Changing a minibinder against a periplasmic heavy metal sensor

The target was a periplasmic heavy metal sensor from Conchiformibius, possibly just one domain of it.

Target sequence: MFQFVKFGAGWVLAACCAAWTAPATAFDIRPNCDIRTLGLSSSQHDKLHQRRQQYKDQLRQIQTQARQSKDTPLRQLLQKSAFDRSQALRIAQERYADDIQMTVAELNFYHDLFQMLDKSQQETWLAKCTRDFSARETTG

Starting 66-residue minibinder: NFRAYLAIRRFLWYLLIKLDDDGDDGGDKKLDFLYAQFEELKERYPEYAEELTEAFDSILNEDFDD

A model of the two together, with the target as the first chain:
Amino acid sequence: MFQFVKFGAGWVLAACCAAWTAPATAFDIRPNCDIRTLGLSSSQHDKLHQRRQQYKDQLRQIQTQARQSKDTPLRQLLQKSAFDRSQALRIAQERYADDIQMTVAELNFYHDLFQMLDKSQQETWLAKCTRDFSARETTG
Amino acid sequence: NFRAYLAIRRFLWYLLIKLDDDGDDGGDKKLDFLYAQFEELKERYPEYAEELTEAFDSILNEDFDD
Repeated sequence: MFQFVKFGAGWVLAACCAAWTAPATAFDIRPNCDIRTLGLSSSQHDKLHQRRQQYKDQLRQIQTQARQSKDTPLRQLLQKSAFDRSQALRIAQERYADDIQMTVAELNFYHDLFQMLDKSQQETWLAKCTRDFSARETTG
Repeated sequence: NFRAYLAIRRFLWYLLIKLDDDGDDGGDKKLDFLYAQFEELKERYPEYAEELTEAFDSILNEDFDD
């Protein structure tokens, strides 16, 4: 039946441990979850298509802005006789700025998708697109 | 593993941007590059290979489904 069934009892414990260690931490909301299987109306499908294109455009804009951003080189920070904490903070913020902005855009995209759904679809979406986080703990 | 998570997320965002690049000027070459990046990332983080493969295939299927 399953490919992993042939590994016997020893693999049952390993599979359980892998499931516990992977889902909750790295992928609370599955990336690129396909909501088209929720029985979307034609209007919802059109809105999804438009919103997904807007999301891709937002990602491209963030990437373009990062390429245009030039910053004070690390050399200038190191050559100062006293440590400039404000400059160090700017360097650190710029290193992760795109990741933060893209994460916000992605969360905005998932929020807007969720708001397009009726109540029954929302419940199904949460079950499909979040790993058993809700079933494991809802108040957590 | 934050480093693996960040590398994977950066790749998936890059994939979305590059597949949406309208030009399609180097269609097969663009796909070859993306597959090469995907394979390298799987080799670097084998513990996430299954999840990465699911996300990669999902993104490709959605773009072709448009």

All structures and binding effects described here came from computation, and none was measured in a laboratory.

The first design put asparagine in place of Ser58 and glutamine in place of Glu62, both in the binder's third helix. Ser58 had grazed the target's Asn32, while Glu62 sat near its like-charged Asp34. In this binder, the changes did not alter predicted binding. The pose shifted, with Asn58 brushing the target's Pro31, Asn32 and Arg36 and Gln62 resting against its Arg52. Removing the charge repulsion brought no evident gain, and the starting design remained the current lead.

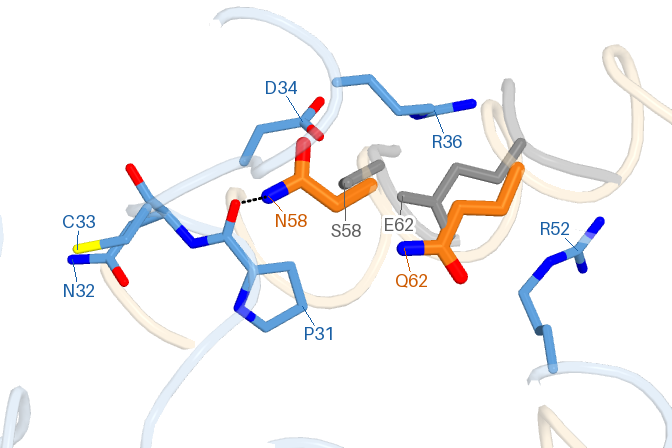
Glutamine at 62 and asparagine at 58 near the target's Asn32, Asp34 and Arg52, with old side chains gray, new ones orange and target residues blue. The close-ups each come from a single predicted structure, whose polar contacts are dashed; the text counts only contacts that most of the models share.

Next came tyrosine in place of Ser58, lysine in place of Glu62, and phenylalanine in place of Arg10, a first-helix residue salt-bridged to the target's Asp99. This variant was predicted to engage the target far less strongly than the current lead did. No reliable pose emerged. Phenylalanine cannot pair with an acid, which may have contributed.

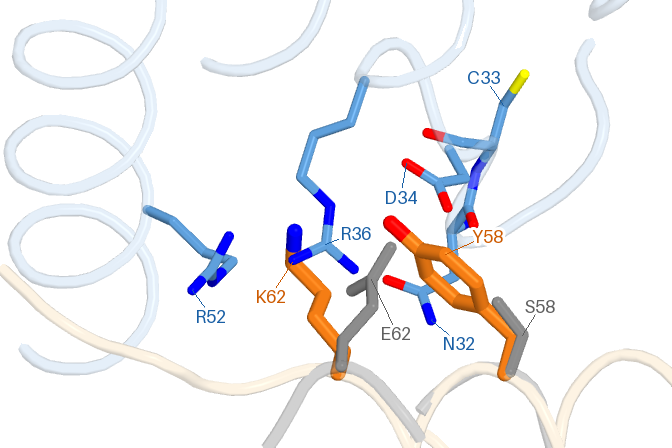
Lysine at 62 and tyrosine at 58, laid onto the earlier pose near the target's Asn32, Asp34 and Arg36.

Glutamine in place of Glu62 was then paired with isoleucine in place of Leu16, which lay in the first helix against the target's Leu59. With both in place, computed binding was about the same as for the current lead, which stayed. In a shifted pose, Ile16 met the target's Lys56 and Leu59, and Gln62 its Arg36. Isoleucine apparently preserved the hydrophobic contact.

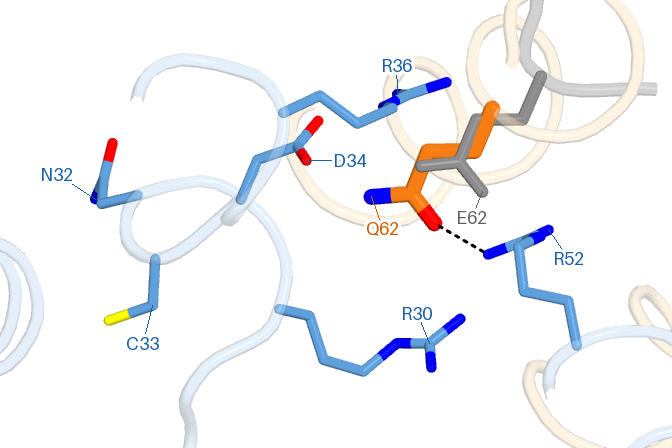
Glutamine in place of Glu62 near the target's Asp34, Arg36 and Arg52.

Another design had tyrosine in place of Leu12, a first-helix residue without steady target contact, and asparagine in place of Asp65, which formed a salt bridge from the third helix to the target's Arg36. The changes reduced predicted binding and left the pose uncertain. Either the bulky ring or the lost charge could have been responsible.

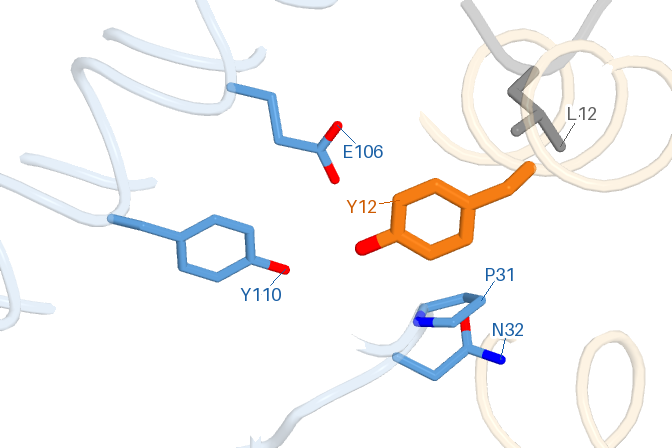
Tyrosine in place of Leu12 near the target's Pro31, Asn32 and Glu106.

Lysine in place of Arg9 came with alanine in place of both Leu16 and Ser58. Arg9, in the first helix, had formed a salt bridge with the target's Glu106. The variant was expected to engage the target much less strongly than the current lead did, and had no dependable pose. Lysine kept the charge but has less reach, while alanine probably fell short of the target's Leu59.

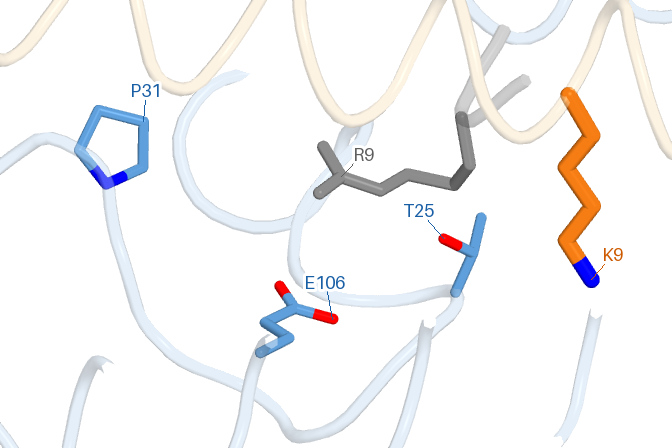
Lysine in place of Arg9 near the target's Thr25, Pro31 and Glu106.

The next design combined serine in place of Arg9, phenylalanine in place of Leu12 and asparagine in place of Asp65. With these in place, modelled binding was far weaker than for the current lead, with no trustworthy pose. Giving up the charged partners of both the target's Glu106 and its Arg36 was a plausible cause.

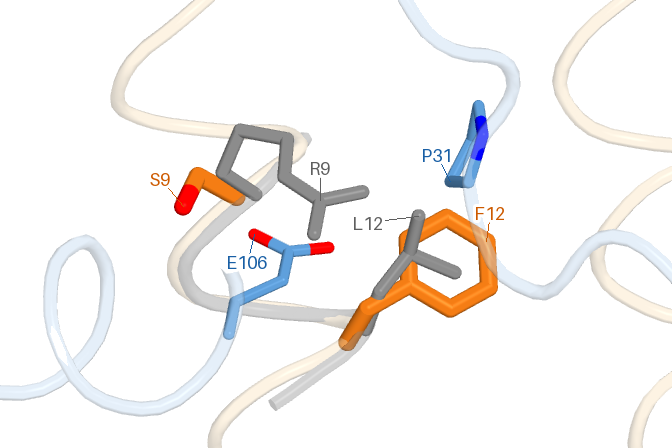
Serine at 9 and phenylalanine at 12, laid onto the earlier pose near the target's Pro31 and Glu106.

Alanine in place of Ile17 accompanied phenylalanine in place of Tyr48, a loop residue with no steady target contact. Ile17 had nestled from the first helix against the target's Leu59, Arg60 and Gln63. In this binder, the changes sharply reduced predicted binding, and the pose was unresolved. Alanine's lone methyl group probably could not cover that patch.

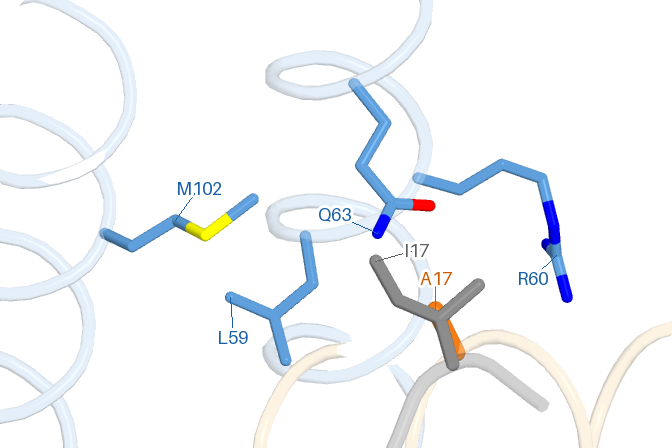
Alanine in place of Ile17 beside the target's Leu59, Arg60 and Gln63.

Then came threonine in place of Gly23, in a loop, with alanine in place of Asn61 and glutamate in place of Asp65, both in the third helix. Only Asp65 had held a steady contact, its bridge to the target's Arg36. This variant was predicted to engage the target more strongly than the current lead did, and took over as lead. The pose shifted, bringing the binder's Ala55 onto the target's Pro31. Ala61 grazed the target's Arg36, while Thr23 and Glu65 touched nothing steadily. Alanine and glutamate favor helices more than the residues they replaced, so a steadier third helix may have helped.

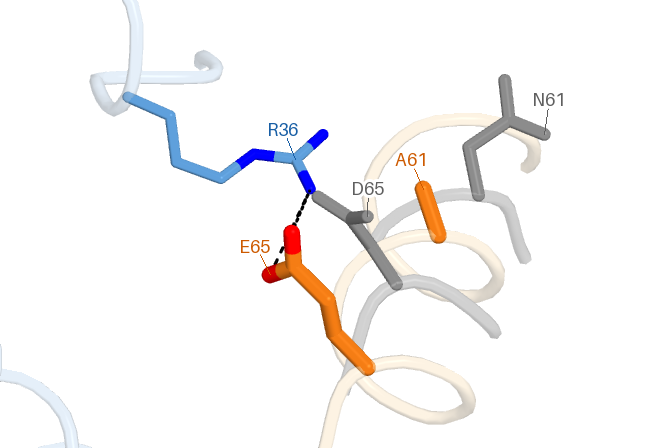
Glutamate at 65 and alanine at 61 near the target's Arg36.

On that background, lysine in place of Arg9 was joined by leucine in place of Arg10. The arginines had paired with the target's Glu106 and Asp99, respectively. With these changes in place, predicted binding was far weaker than for the current lead, and no credible pose was found. Keeping just one positive charge here may have served the two acids poorly.

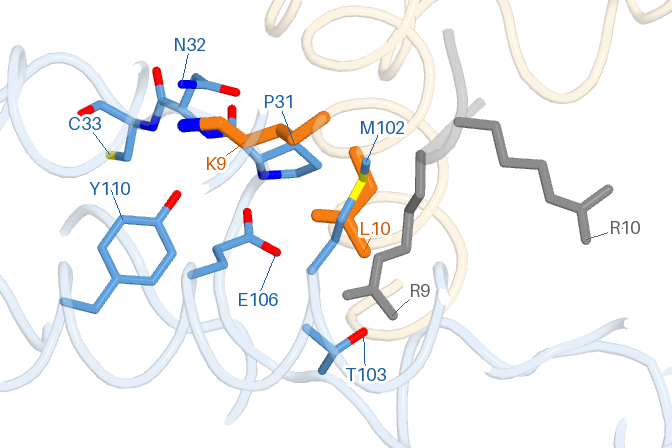
Lysine at 9 and leucine at 10, laid onto the earlier pose near the target's Met102, Thr103 and Glu106.

Two first-helix changes followed: tyrosine in place of Phe2, which had no steady contact, and lysine in place of Trp13, which covered the target's Leu59, Asp99, Met102 and Thr103. Together they greatly reduced computed binding. Tyr2 made no steady contact, while Lys13 lay along the target's Leu59 and Met102 and bridged to its Glu106. As the pose shifted, the binder's Tyr5 reached the target's Pro31, but its Leu16 left the target's Leu59 and its Asp20 lost a hydrogen bond to the target's Gln53. A salt bridge seemed a poor trade for a broad ring.

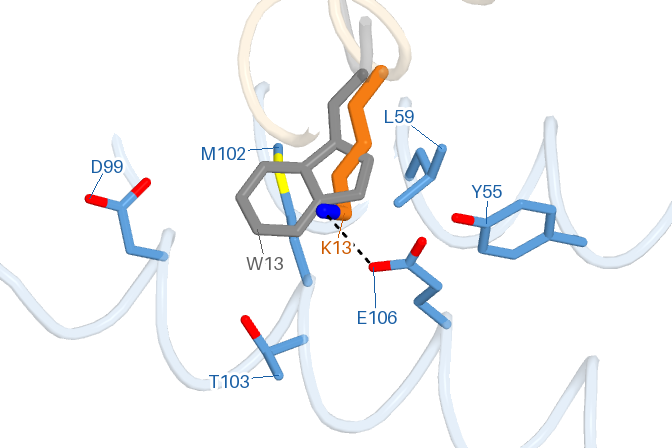
Lysine in place of Trp13 among the target's Leu59, Met102 and Glu106.

Tyrosine in place of Arg9, the partner of the target's Glu106, was tried with valine in place of Ile59, a third-helix residue resting on the target's Asn32. The variant was predicted to engage the target far less strongly than the current lead did, without a convincing pose. Lost charge, reduced packing or both could explain it.

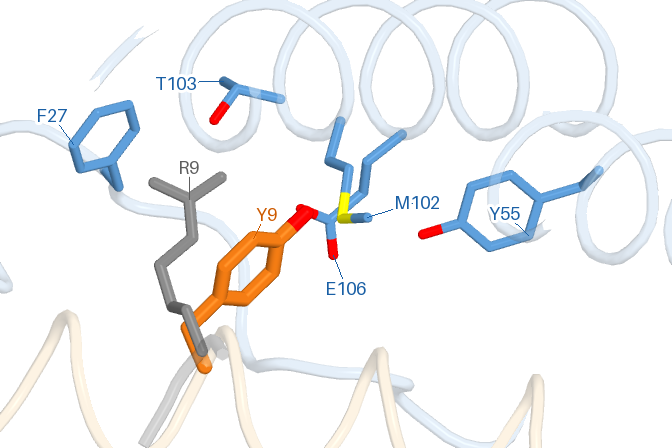
Tyrosine in place of Arg9, laid onto the earlier pose near the target's Phe27, Thr103 and Glu106.

The next design carried threonine in place of Asn1, at the chain's tip, alanine in place of Leu6 and glutamine in place of Glu62. Only Leu6, in the first helix, had steady contacts, against the target's Tyr96 and Asp99. With all three in place, expected binding was much weaker than for the current lead, and the pose was uncertain. Since glutamine at 62 had been tolerated before, suspicion fell on the shortened side chain at 6 or the altered tip.

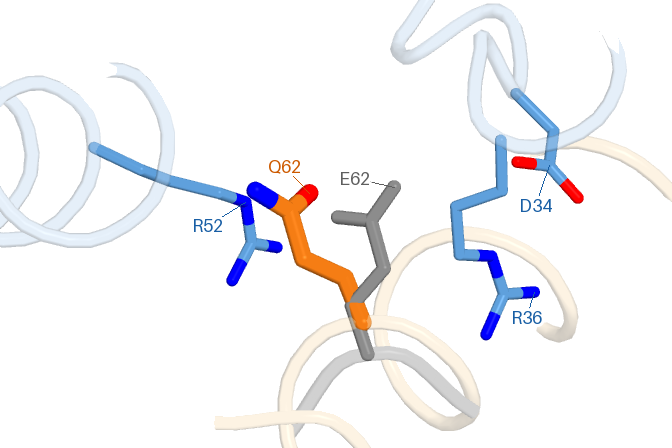
Glutamine in place of Glu62, laid onto the earlier pose near the target's Asp34, Arg36 and Arg52.

Threonine in place of Arg9 came with isoleucine in place of Leu12, which in the current lead touched the target's Pro31. In this binder, the changes cut predicted binding steeply and gave no reliable pose. Threonine cannot form the salt bridge to the target's Glu106, and both new residues branch close to the backbone, which may have strained the helix.

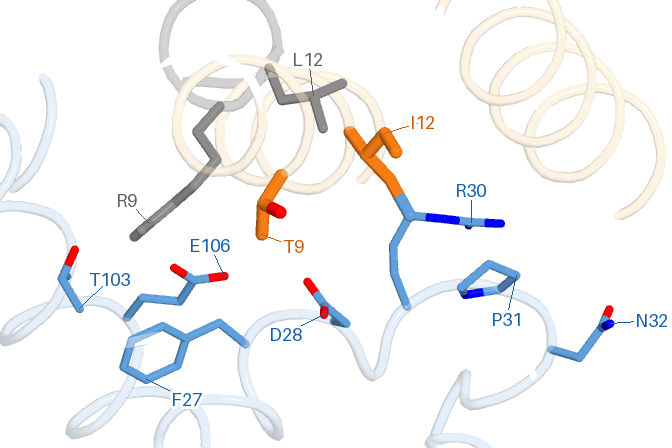
Threonine at 9 and isoleucine at 12 near the target's Pro31, Thr103 and Glu106.

Another design put tyrosine in place of both the non-contacting Asn1 and Trp13, the ring over the target's Leu59 and Met102. This variant was modelled as engaging the target far less strongly than the current lead did. With no settled pose, there were no contacts to explain why.

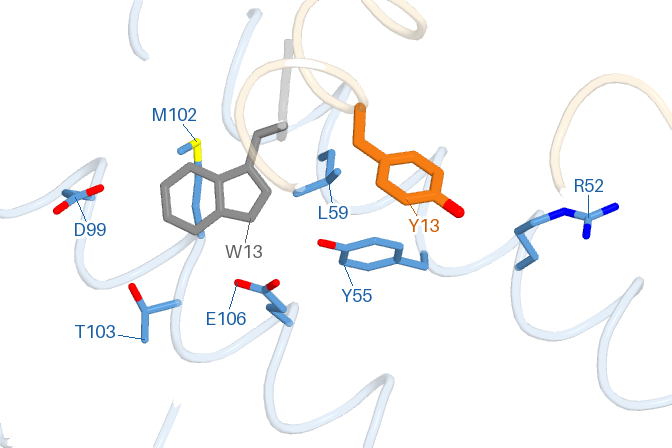
Tyrosine in place of Trp13 near the target's Leu59, Met102 and Glu106.

Tyrosine in place of Trp13 was also paired with threonine in place of Tyr5, a first-helix residue that skimmed the target's Phe27. With these in place, predicted binding was stronger than for the current lead, and both changes were carried forward. Thr5 had no steady contact. Tyr13 lay on the target's Leu59 and Met102 and hydrogen-bonded to its Glu106, a chemically sensible use of a ring with a polar tip. In the shifted pose, the binder's Ser58 met the target's Asp34, while the Asp20 bond to the target's Gln53 and the Ala55 contact with its Pro31 lapsed. The same tyrosine had just fared badly, so its value evidently depended on the accompanying change.

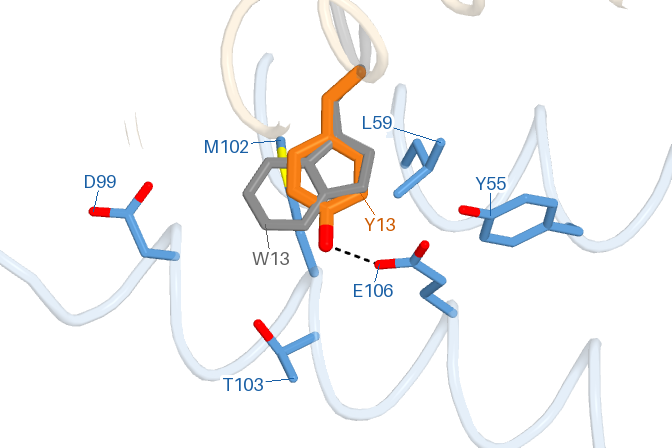
Tyrosine in place of Trp13 beside the target's Leu59, Asp99, Met102 and Glu106.

Asparagine in place of Arg10, the partner of the target's Asp99, came with leucine in place of Asp66, the terminal residue lying against the target's His49. These changes reduced predicted binding. Asn10 hydrogen-bonded to the target's Asp99, and Leu66 made a backbone hydrogen bond with its His49. The binder's Ile8 reached the target's Phe27, and its Ala55 replaced its Glu51 on the target's Pro31. A neutral hydrogen bond was probably a weak substitute for the charge pair.

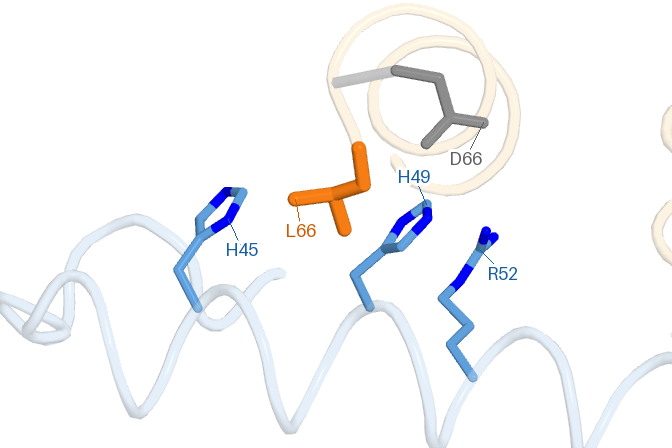
Leucine in place of Asp66 near the target's His45, His49 and Arg52, with the old binder laid onto the new pose.

Alanine in place of Leu15, a first-helix residue without steady target contact, was combined with glutamine in place of Glu62, which by then leaned on the target's Arg52. The variant was predicted to engage the target more strongly than the current lead did, and succeeded it. Ala15 made no steady contact, but Gln62 touched the target's Asp34, Arg36 and Arg52. The binder's Ser58 hydrogen-bonded to the backbone of the target's Asp34, and the Asp20 and Ala55 contacts returned, although the binder's Glu54 lost a bridge to the target's Arg30. A neutral amide may suit this patch of mixed charges, but it had brought no gain in earlier combinations, so the background or Ala15 probably mattered too.

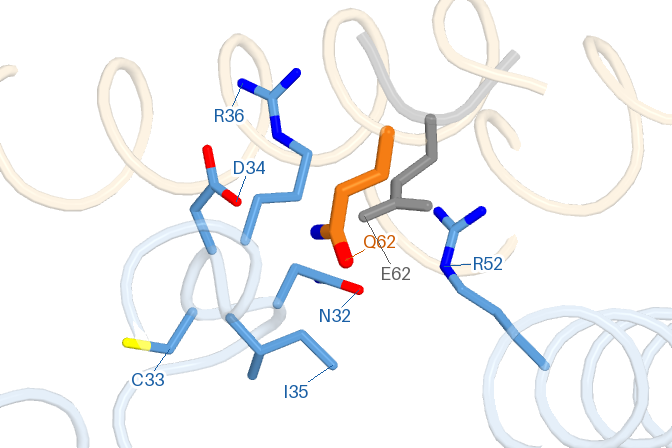
Glutamine in place of Glu62 among the target's Asp34, Arg36 and Arg52.

Asparagine in place of Arg10 and leucine in place of Asp66 returned, now with valine in place of Ala55, the third-helix residue on the target's Pro31. With these in place, computed binding was far weaker than for the current lead, with no dependable pose. Valine may have crowded the proline, compounding the loss of the salt bridge to the target's Asp99.

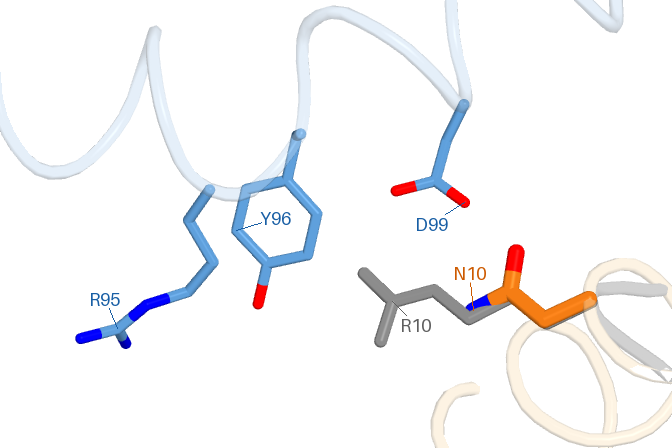
Asparagine in place of Arg10, laid onto the earlier pose near the target's Arg95, Tyr96 and Asp99.

Serine in place of Leu12, which rested on the target's Pro31, was paired with lysine in place of Glu51, a third-helix residue bridged to the target's Arg131. In this binder, the changes greatly reduced predicted binding. Ser12 only brushed the target's Arg30, and Lys51 found no steady partner. The pose shifted: the binder's Arg9 gained a hydrogen bond to the target's Thr103, but its Leu16 left the target's Tyr55 and Lys56, and its Asp20 left the target's Gln53. Lost hydrophobic packing and a positive charge facing arginine were both plausible causes.

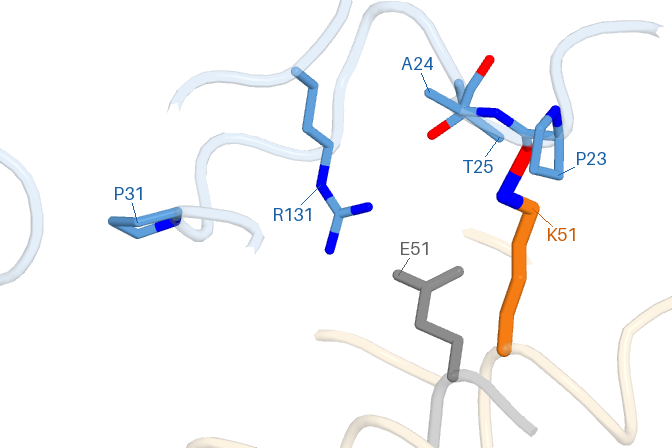
Lysine in place of Glu51 near the target's Pro31 and Arg131.

The best design overall carried Thr5, Tyr13, Ala15, Thr23, Ala61, Gln62 and Glu65. It was predicted to bind far better than the starting design, with a confidently modelled interface.

Final sequence: NFRATLAIRRFLYYALIKLDDDTDDGGDKKLDFLYAQFEELKERYPEYAEELTEAFDSILAQDFED

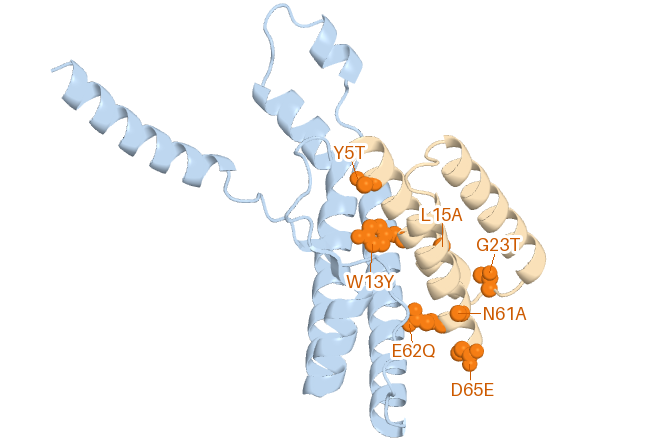
The final complex, with the target pale blue, the binder pale orange and side chains that differ from the start as orange spheres.

Because changes always came in groups, the lessons for single positions remain inferences. Along the binder's first helix, the predictions favored substantial hydrophobic side chains: Phe2 and Leu6 on the target's Tyr96, Leu12 on its Pro31, and Leu16 and Ile17 around its Leu59. Position 13 suited an aromatic ring over the target's Leu59 and Met102, with tyrosine adding a hydrogen bond to its Glu106. Arginine was favored at 10, facing the target's Asp99, and at 9, where every design with a replacement fared much worse, although Arg9 had no steady contact in the final model.

Elsewhere, the predictions favored acids facing the target's basic residues: binder Asp20 at Lys56 and Arg60, Glu51 at Arg131, Asp63 at Arg52 and Lys56, and Glu65 at Arg36. Along the target's loop from Pro31 to Arg36, they favored a small Ala55, a hydrogen-bonding Ser58, a hydrophobic Ile59 and a neutral Gln62 on the binder. The things to avoid were trimming hydrophobic contacts to alanine or serine, replacing either first-helix arginine at 9 or 10, and putting lysine at 13, 51 or 62.